# Reading a nanobody interface on a thioredoxin family protein

The starting design is a 119-residue nanobody (VHH) set against a strand edge and a neighbouring helix of its target, a thioredoxin family protein from Actinomycetes.

Target sequence: MVQVLVLYFASCPNWPEAGRRVRHALDQVGHPETAVTFVPVETDAEAAALGLRGSPTITVDGEDLFPAVLPPAGLSCRIYPTTSGPAGVPDLPDLIAALRERARR

Starting nanobody: QVQLQESGGGLVQAGGSLRLSCAASGTILSKYFVGWYRQAPGKQREWVAGIDTNGITYYADFVKGRFTISRDNAKNTVFLQMNSLKPEDTAVYYCNRLPTDEEPGRGPWGKGTQVTVSS

In silico complex, binder last:
Amino acid sequence: MVQVLVLYFASCPNWPEAGRRVRHALDQVGHPETAVTFVPVETDAEAAALGLRGSPTITVDGEDLFPAVLPPAGLSCRIYPTTSGPAGVPDLPDLIAALRERARR
Amino acid sequence: QVQLQESGGGLVQAGGSLRLSCAASGTILSKYFVGWYRQAPGKQREWVAGIDTNGITYYADFVKGRFTISRDNAKNTVFLQMNSLKPEDTAVYYCNRLPTDEEPGRGPWGKGTQVTVSS
């Protein structure tokens, strides 16, 4: 069973939208039964232990879904490159593609 | 109604071991990321360890290999084995499950179980 986490730092506002987009992407790739778990991260030590690479980070089975997106310094908001410019969450097509690529493994 | 009951705490000398249990009713813990947390007097509650739905485990840095989180799904129970205990580990220990998009509340905290480590 696929385990999907949205790791977040509360001061970064984009994690609820990330959760909604991940839900939509999971439904489209055929995993409507997979829950999206929200994991608050409050310290640098927690970020290291849980694998937060800027807020939000989306992990599948403990691995960052977007490993090529560089983390910011410290506990801060993550910037995802998109075709429409930098954004605080991945676009839905990118989420779908990443989930499909993950499932091929 | 979700209820979590922590047990297994007590007084132990430094270097000793304790095994904490988190038994649940009204929820199935194997469906959630479950965490152990602790709170010393005058301090904020802090995360100690977690176990996800696939059994992947996560530990705060101060644990340094001394604690092990595990789960017995047949008993709907999560455990924290604590070895090499230090006076700094003295706290009330709690378990809780994390919210999901399907269940967007953490649920109530239990009473916790006191761990006291003497020097």

Numbering is sequential along each chain, without an antibody scheme. All structures and binding changes here are computational predictions, not measurements.

In the binder's CDR3, Pro99 and Asp101 form backbone hydrogen bonds with the target's Phe38 and Val36, flanked by Leu98 and Thr100. CDR2 meets the target's Gln3 and Asp61. The binder's Phe33, Trp47 and Tyr58 gather around the target's helical Leu50.

## 1. D52G and T53S

What happens when two adjacent CDR2 side chains shrink?

Result: The modelled interface improves greatly, and this variant becomes the running best. Gly52 only grazes the target's Gln3, where aspartate rested. Ser53 keeps one of threonine's hydrogen bonds to Gln3, while the binder's Asn54 settles against Gln3 and loses its bond to the target's Met1. Reduced crowding may help, but neither mutation can be credited alone.

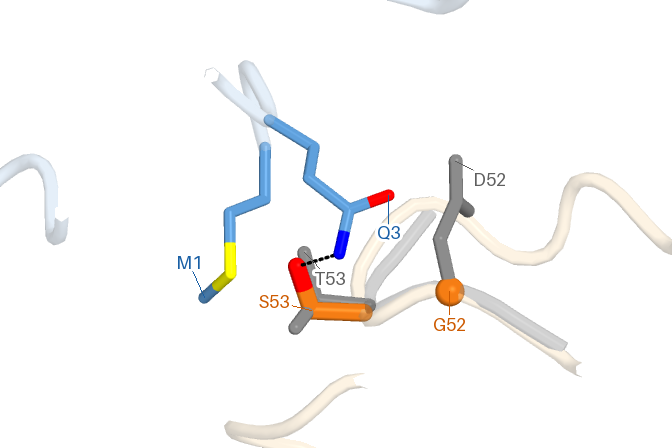
D52G and T53S beside the target's Met1 and Gln3, with old side chains gray, new ones orange and target residues blue. Each close-up shows one of several predicted models, with close polar atoms joined by dashes; the text follows the consensus of the predictions, so the two can differ.

## 2. T100D

How does a negative charge fare at CDR3 position 100?

Result: T100D is predicted to weaken binding sharply. Threonine touches the target's Ala35 and Thr37, but aspartate keeps only Ala35, and the binder's Phe33 loses the target's Leu50. A carboxylate, costly to pull out of water, probably suits this surface poorly.

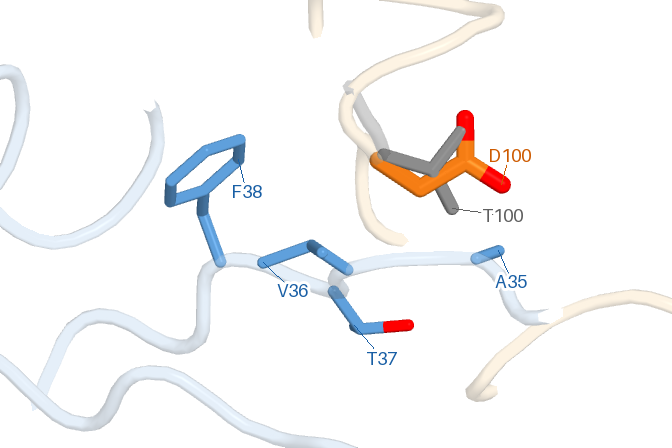
T100D beside target residues Ala35 through Phe38.

## 3. F33I and D101I

What follows from placing isoleucine in both CDR1 and CDR3?

Result: The variant underperforms badly in silico. Phe33 lay against the target's Leu5, and Asp101 supplied a salt bridge to the target's Arg23 and hydrogen bonds to Val36. With both replaced, the binder cannot be placed reliably, so the new contacts and each mutation's share are unknown.

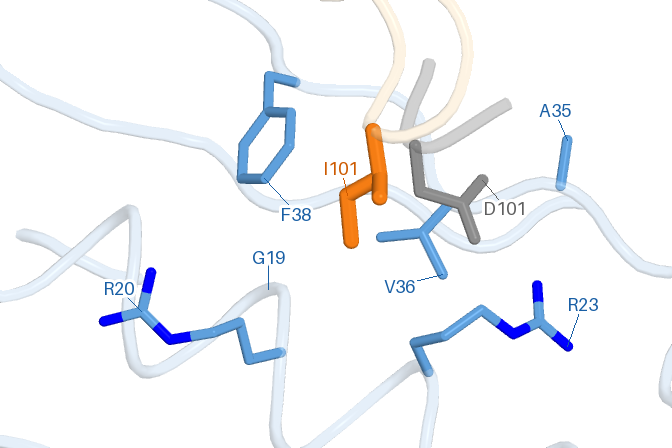
D101I near the target's Arg23, Val36 and Phe38.

## 4. L98A

What does trimming this CDR3 leucine to alanine do?

Result: L98A is expected to reduce affinity. Leucine covers Val39 and Pro40 on the target's strand, whereas alanine only brushes Thr37 through Val39. The binder's Phe33 now reaches Val39, apparently without making up for the lost hydrophobic contact.

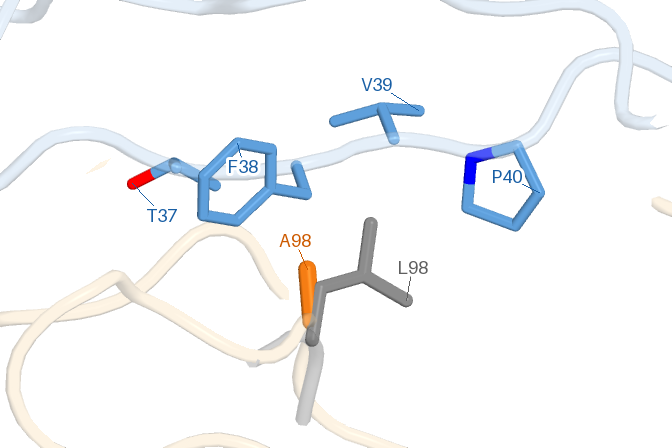
L98A beside target residues Thr37 through Pro40.

## 5. G52H and E102N

How do a histidine in CDR2 and an asparagine in CDR3 fare together?

Result: The modelled interface deteriorates severely. Unlike glycine, His52 hydrogen-bonds to the target's Gln3 and leans on Gln3 and Leu5. Asn102 trades faint contact with the target's Pro32 and Glu33 for faint contact with Ala35. These contacts do not explain the loss, and the two mutations cannot be separated.

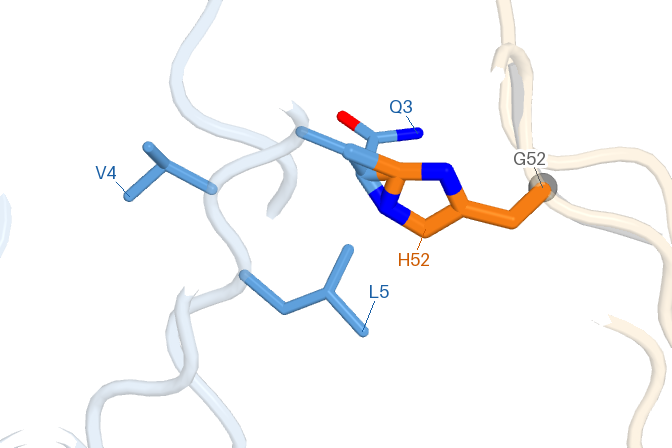
G52H beside the target's Gln3, Val4 and Leu5.

## 6. Y59F

What happens when this CDR2 tyrosine loses its hydroxyl?

Result: Predicted binding is essentially unchanged, and the running best stays. Either ring merely skims the target's Ala49, so the hydroxyl seems to contribute little.

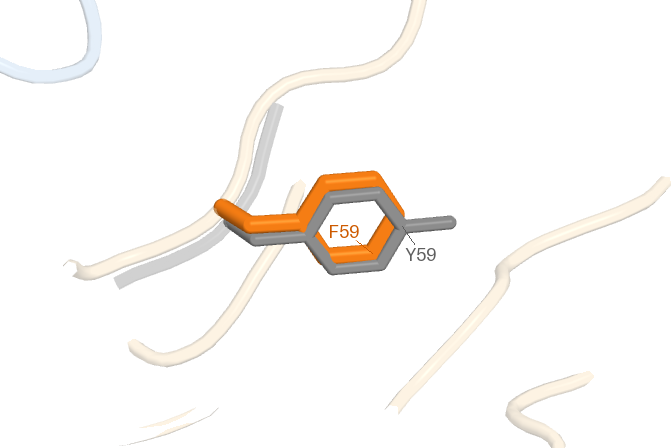
Y59F, with no target residue near enough to be drawn.

## 7. G52V

How does a branched hydrophobic side chain fare at position 52?

Result: The predicted effect is negative. Glycine scarcely meets the target's Gln3, while valine contacts Leu5 and the binder's Phe33 gains the target's Val39. Added contact is no guarantee of improvement: perhaps CDR2 needs glycine's small size or backbone freedom.

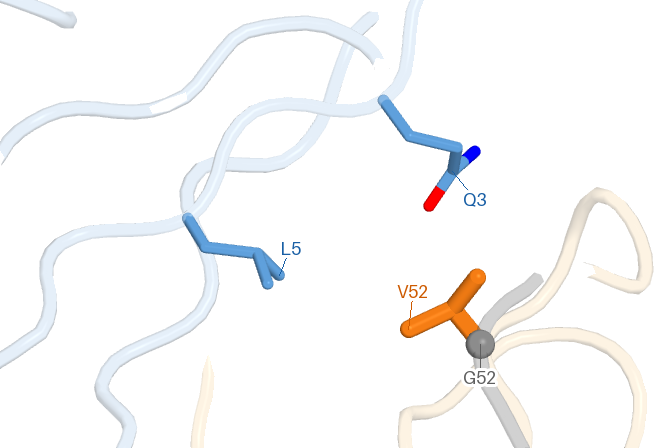
G52V beside the target's Gln3 and Leu5.

## 8. D101G

What if CDR3 position 101 has no side chain?

Result: A large drop in affinity is expected. Glycine cannot reproduce aspartate's salt bridge to the target's Arg23 or its side-chain contacts with Val36, and no dependable binding arrangement emerges. This single mutation suggests that the side chain anchors the loop.

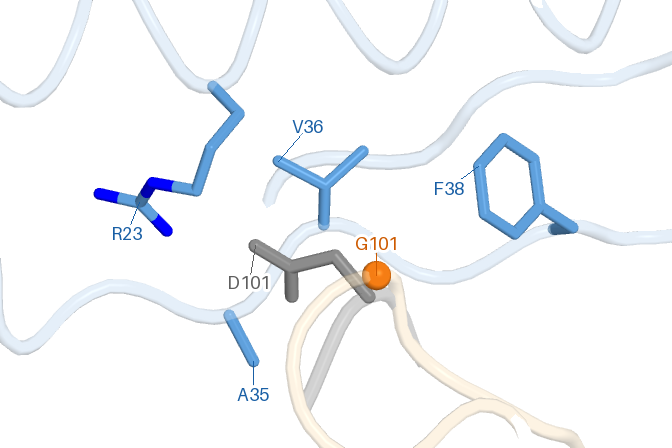
D101G near the target's Arg23, Ala35, Val36 and Phe38.

## 9. P99Y

What does exchanging this CDR3 proline for tyrosine do?

Result: P99Y falls far short of the running best in silico. Tyrosine keeps the backbone hydrogen bond to the target's Phe38 and adds contact with Trp15 and Phe38, so the contacts alone offer no explanation. Proline's rigid ring may hold the loop in a useful shape.

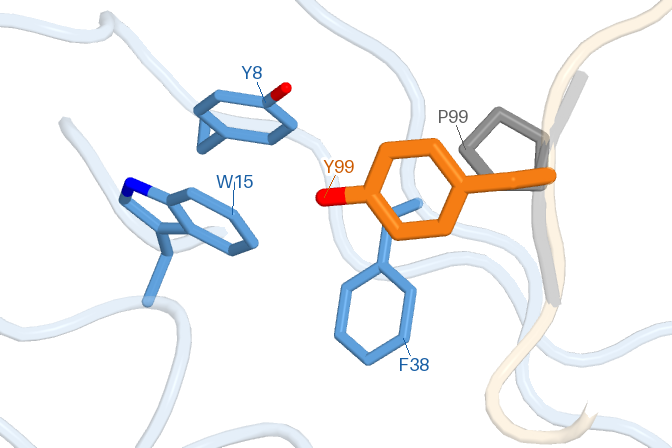
P99Y near the target's Tyr8, Trp15 and Phe38.

## 10. E102K

What happens when the charge at CDR3 position 102 is reversed?

Result: E102K is predicted to strengthen binding and joins the running best. Glutamate hardly reaches the target's Pro32 and Glu33. Lysine hydrogen-bonds to the Pro32 backbone and lies along Glu33 and Ala35. These gains, and perhaps the removal of an acid near Glu33, seem to outweigh the like charge of the target's nearby Arg23.

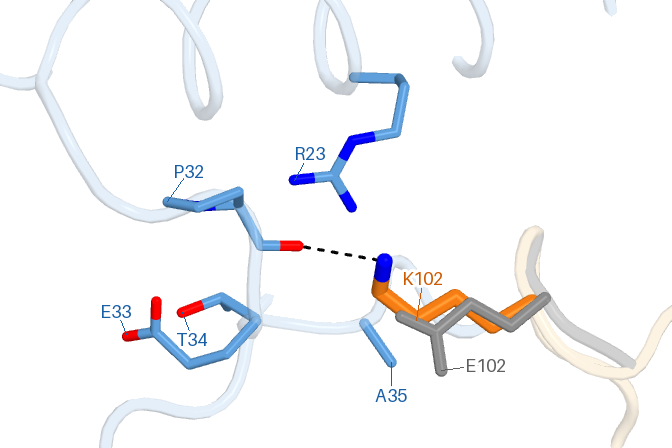
E102K beside the target's Arg23 and Pro32 through Ala35.

## 11. N54G

How does glycine fare in place of this CDR2 asparagine?

Result: The mutation is expected to enhance affinity and is carried forward. Asparagine's hydrogen bond to the target's Asp61 disappears, and its contact with Gln3 fades. However, the binder's Ser53 now bonds to the target's Val2 backbone, and the binder's Tyr58 to Gln3. Glycine plausibly lets its neighbours settle into better positions.

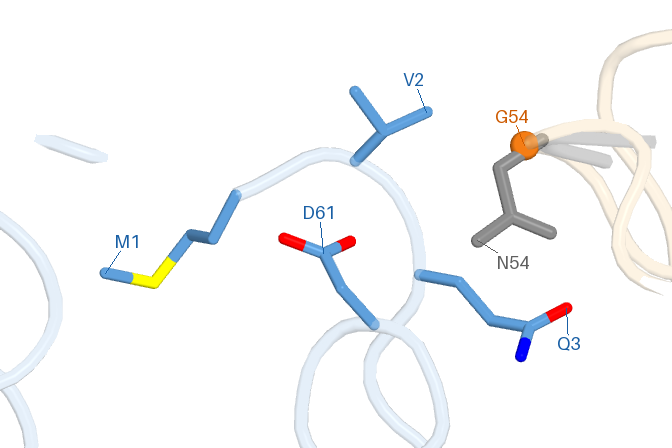
N54G near the target's Met1, Val2, Gln3 and Asp61.

## 12. G52N and D101Y

What comes of pairing asparagine in CDR2 with tyrosine in CDR3?

Result: The pair underperforms in silico. Asn52, like glycine, only grazes the target's Gln3. Tyr101 keeps the backbone pairing with the target's Val36 and spreads over Gly19, Arg20, Arg23 and Phe38, but the salt bridge is gone. Both hydrogen bonds gained with N54G vanish, though Ser53 gains one to Gln3. Either mutation could be responsible.

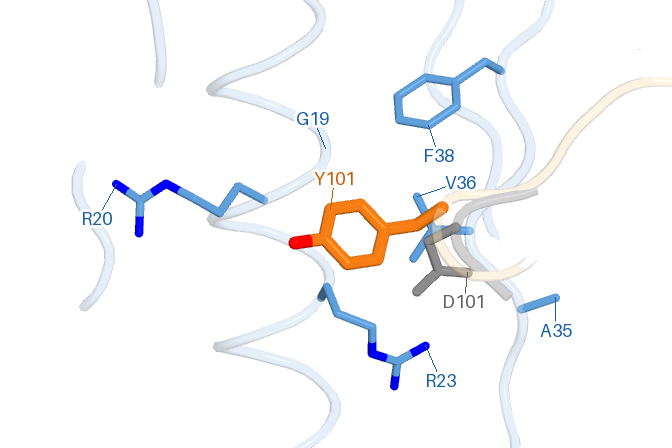
D101Y near the target's Gly19, Arg20, Arg23, Val36 and Phe38.

## 13. L98W

How does a large aromatic ring fare at position 98?

Result: Predicted binding weakens markedly. Tryptophan gives up leucine's contact with the target's Val39 and Pro40 and only brushes Thr37 and Phe38. Since alanine also falls short, this site appears to need a medium-sized hydrophobic shape.

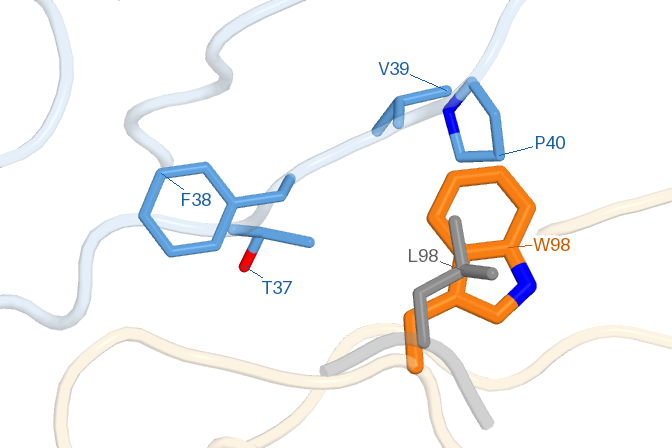
L98W beside target residues Thr37 through Pro40.

## 14. T100Y

What does tyrosine do at position 100?

Result: The predicted effect is strongly negative. Threonine in the running best nestles against the target's Ala35, Val36 and Thr37, while the tyrosine variant has no trustworthy placement. The ring may be too bulky for this spot.

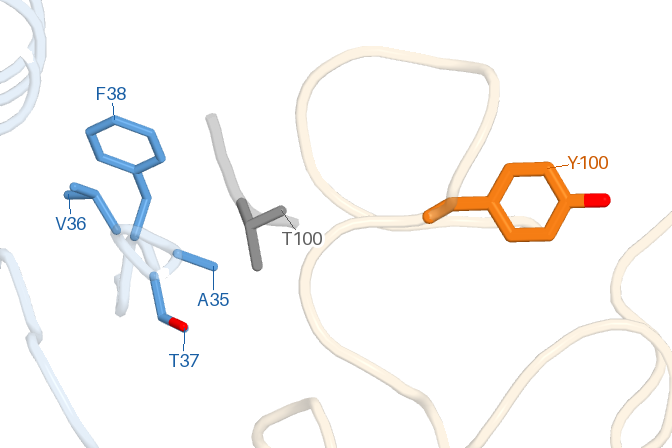
T100Y, overlaid on the earlier design's pose, beside target residues Ala35 through Phe38.

## 15. T100V

What if a methyl group replaces the hydroxyl of Thr100?

Result: The modelled interface deteriorates sharply. Valine touches the same target residues, Ala35 through Thr37, and the binder's Lys102 loses Ala35, which seems too little to explain the drop. With aspartate and tyrosine also faring poorly, threonine's combination of compact shape and neutral hydroxyl probably matters.

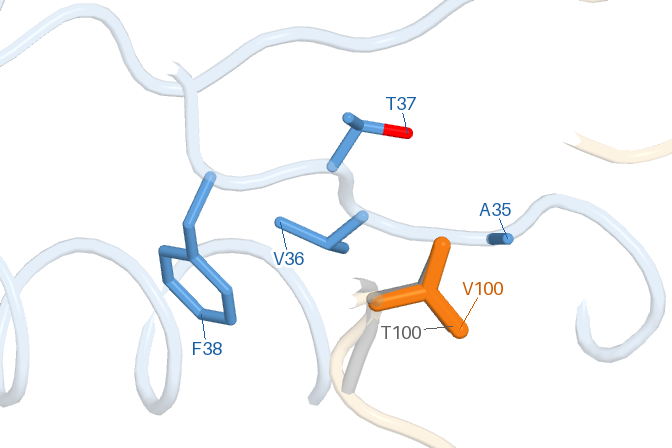
T100V beside target residues Ala35 through Phe38.

## 16. R106K

What does swapping one positive residue for another in CDR3 do?

Result: The predicted effect is neutral, and the mutation is not kept. Arginine just reaches the target's Pro40 and lysine makes no lasting contact, consistent with a peripheral position.

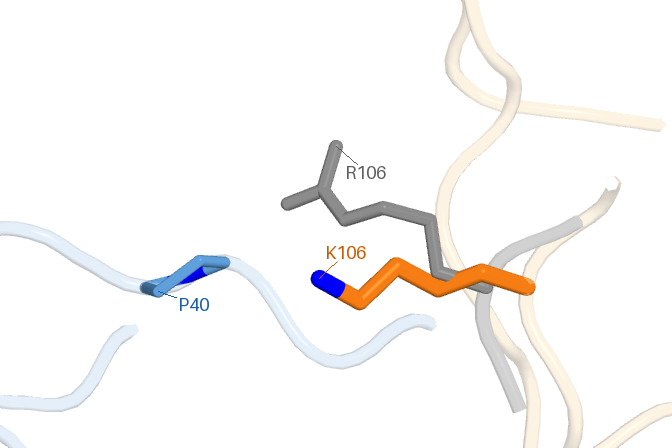
R106K near the target's Pro40.

## 17. F33S

How does a small polar residue fare at this CDR1 position?

Result: F33S is expected to reduce affinity. Phenylalanine rests on the target's Leu5, whereas serine only skims Leu5 and Thr37. The binder's Leu98 shifts from the target's Pro40 to Thr37, and Gly54 gains a backbone hydrogen bond to Gln3. That bond apparently cannot replace the ring's hydrophobic cover.

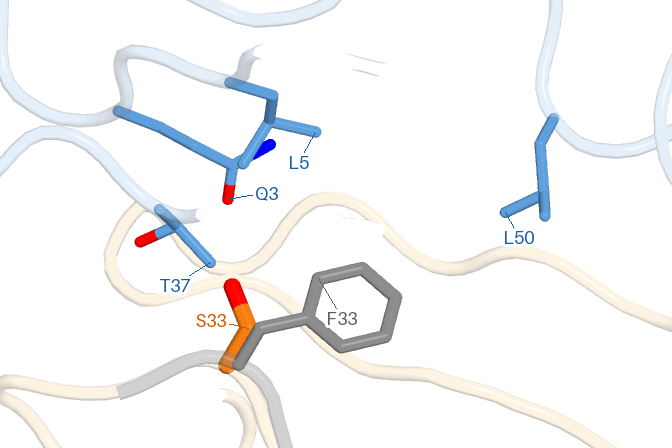
F33S near the target's Gln3, Leu5, Thr37 and Leu50.

## What this target wants from a binder

The best design is variant 11, carrying D52G, T53S, N54G and E102K. It far outperforms the start in silico, and its interface is predicted with confidence.

Final nanobody: QVQLQESGGGLVQAGGSLRLSCAASGTILSKYFVGWYRQAPGKQREWVAGIGSGGITYYADFVKGRFTISRDNAKNTVFLQMNSLKPEDTAVYYCNRLPTDKEPGRGPWGKGTQVTVSS

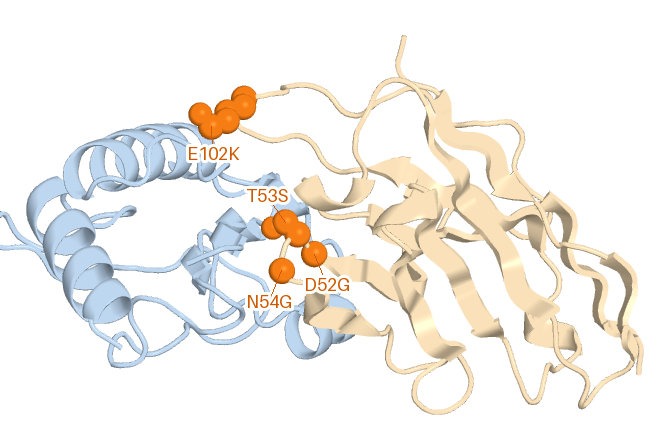
The final complex, with the target pale blue, the binder pale orange and side chains that differ from the start as orange spheres.

The predictions favor a CDR3 that pairs its backbone with the target's Val36 and Phe38. Along it, they prefer medium-sized Leu98 over the target's Val39 and Pro40, rigid Pro99, compact hydroxyl-bearing Thr100, acidic Asp101 facing the target's Arg23, and long, basic Lys102 reaching the Pro32 backbone.

Around the target's Val2 and Gln3, they favor a small CDR2 trio of Gly52, Ser53 and Gly54, with aromatic Phe33 covering the target's Leu5. The binder's Trp47 and Tyr58 meet the helix bearing Leu50, and its Ile56 touches the target's Asp61, though these three were never varied. Binder positions 59 and 106 tolerate the conservative swaps tried.

The predictions argue against enlarging binder position 52, shrinking 33, placing aromatic rings at 98 through 100, shortening Leu98, or removing the Thr100 hydroxyl or the Asp101 side chain. In these models, a well-fitting side chain counts for more than one that simply touches more of the target.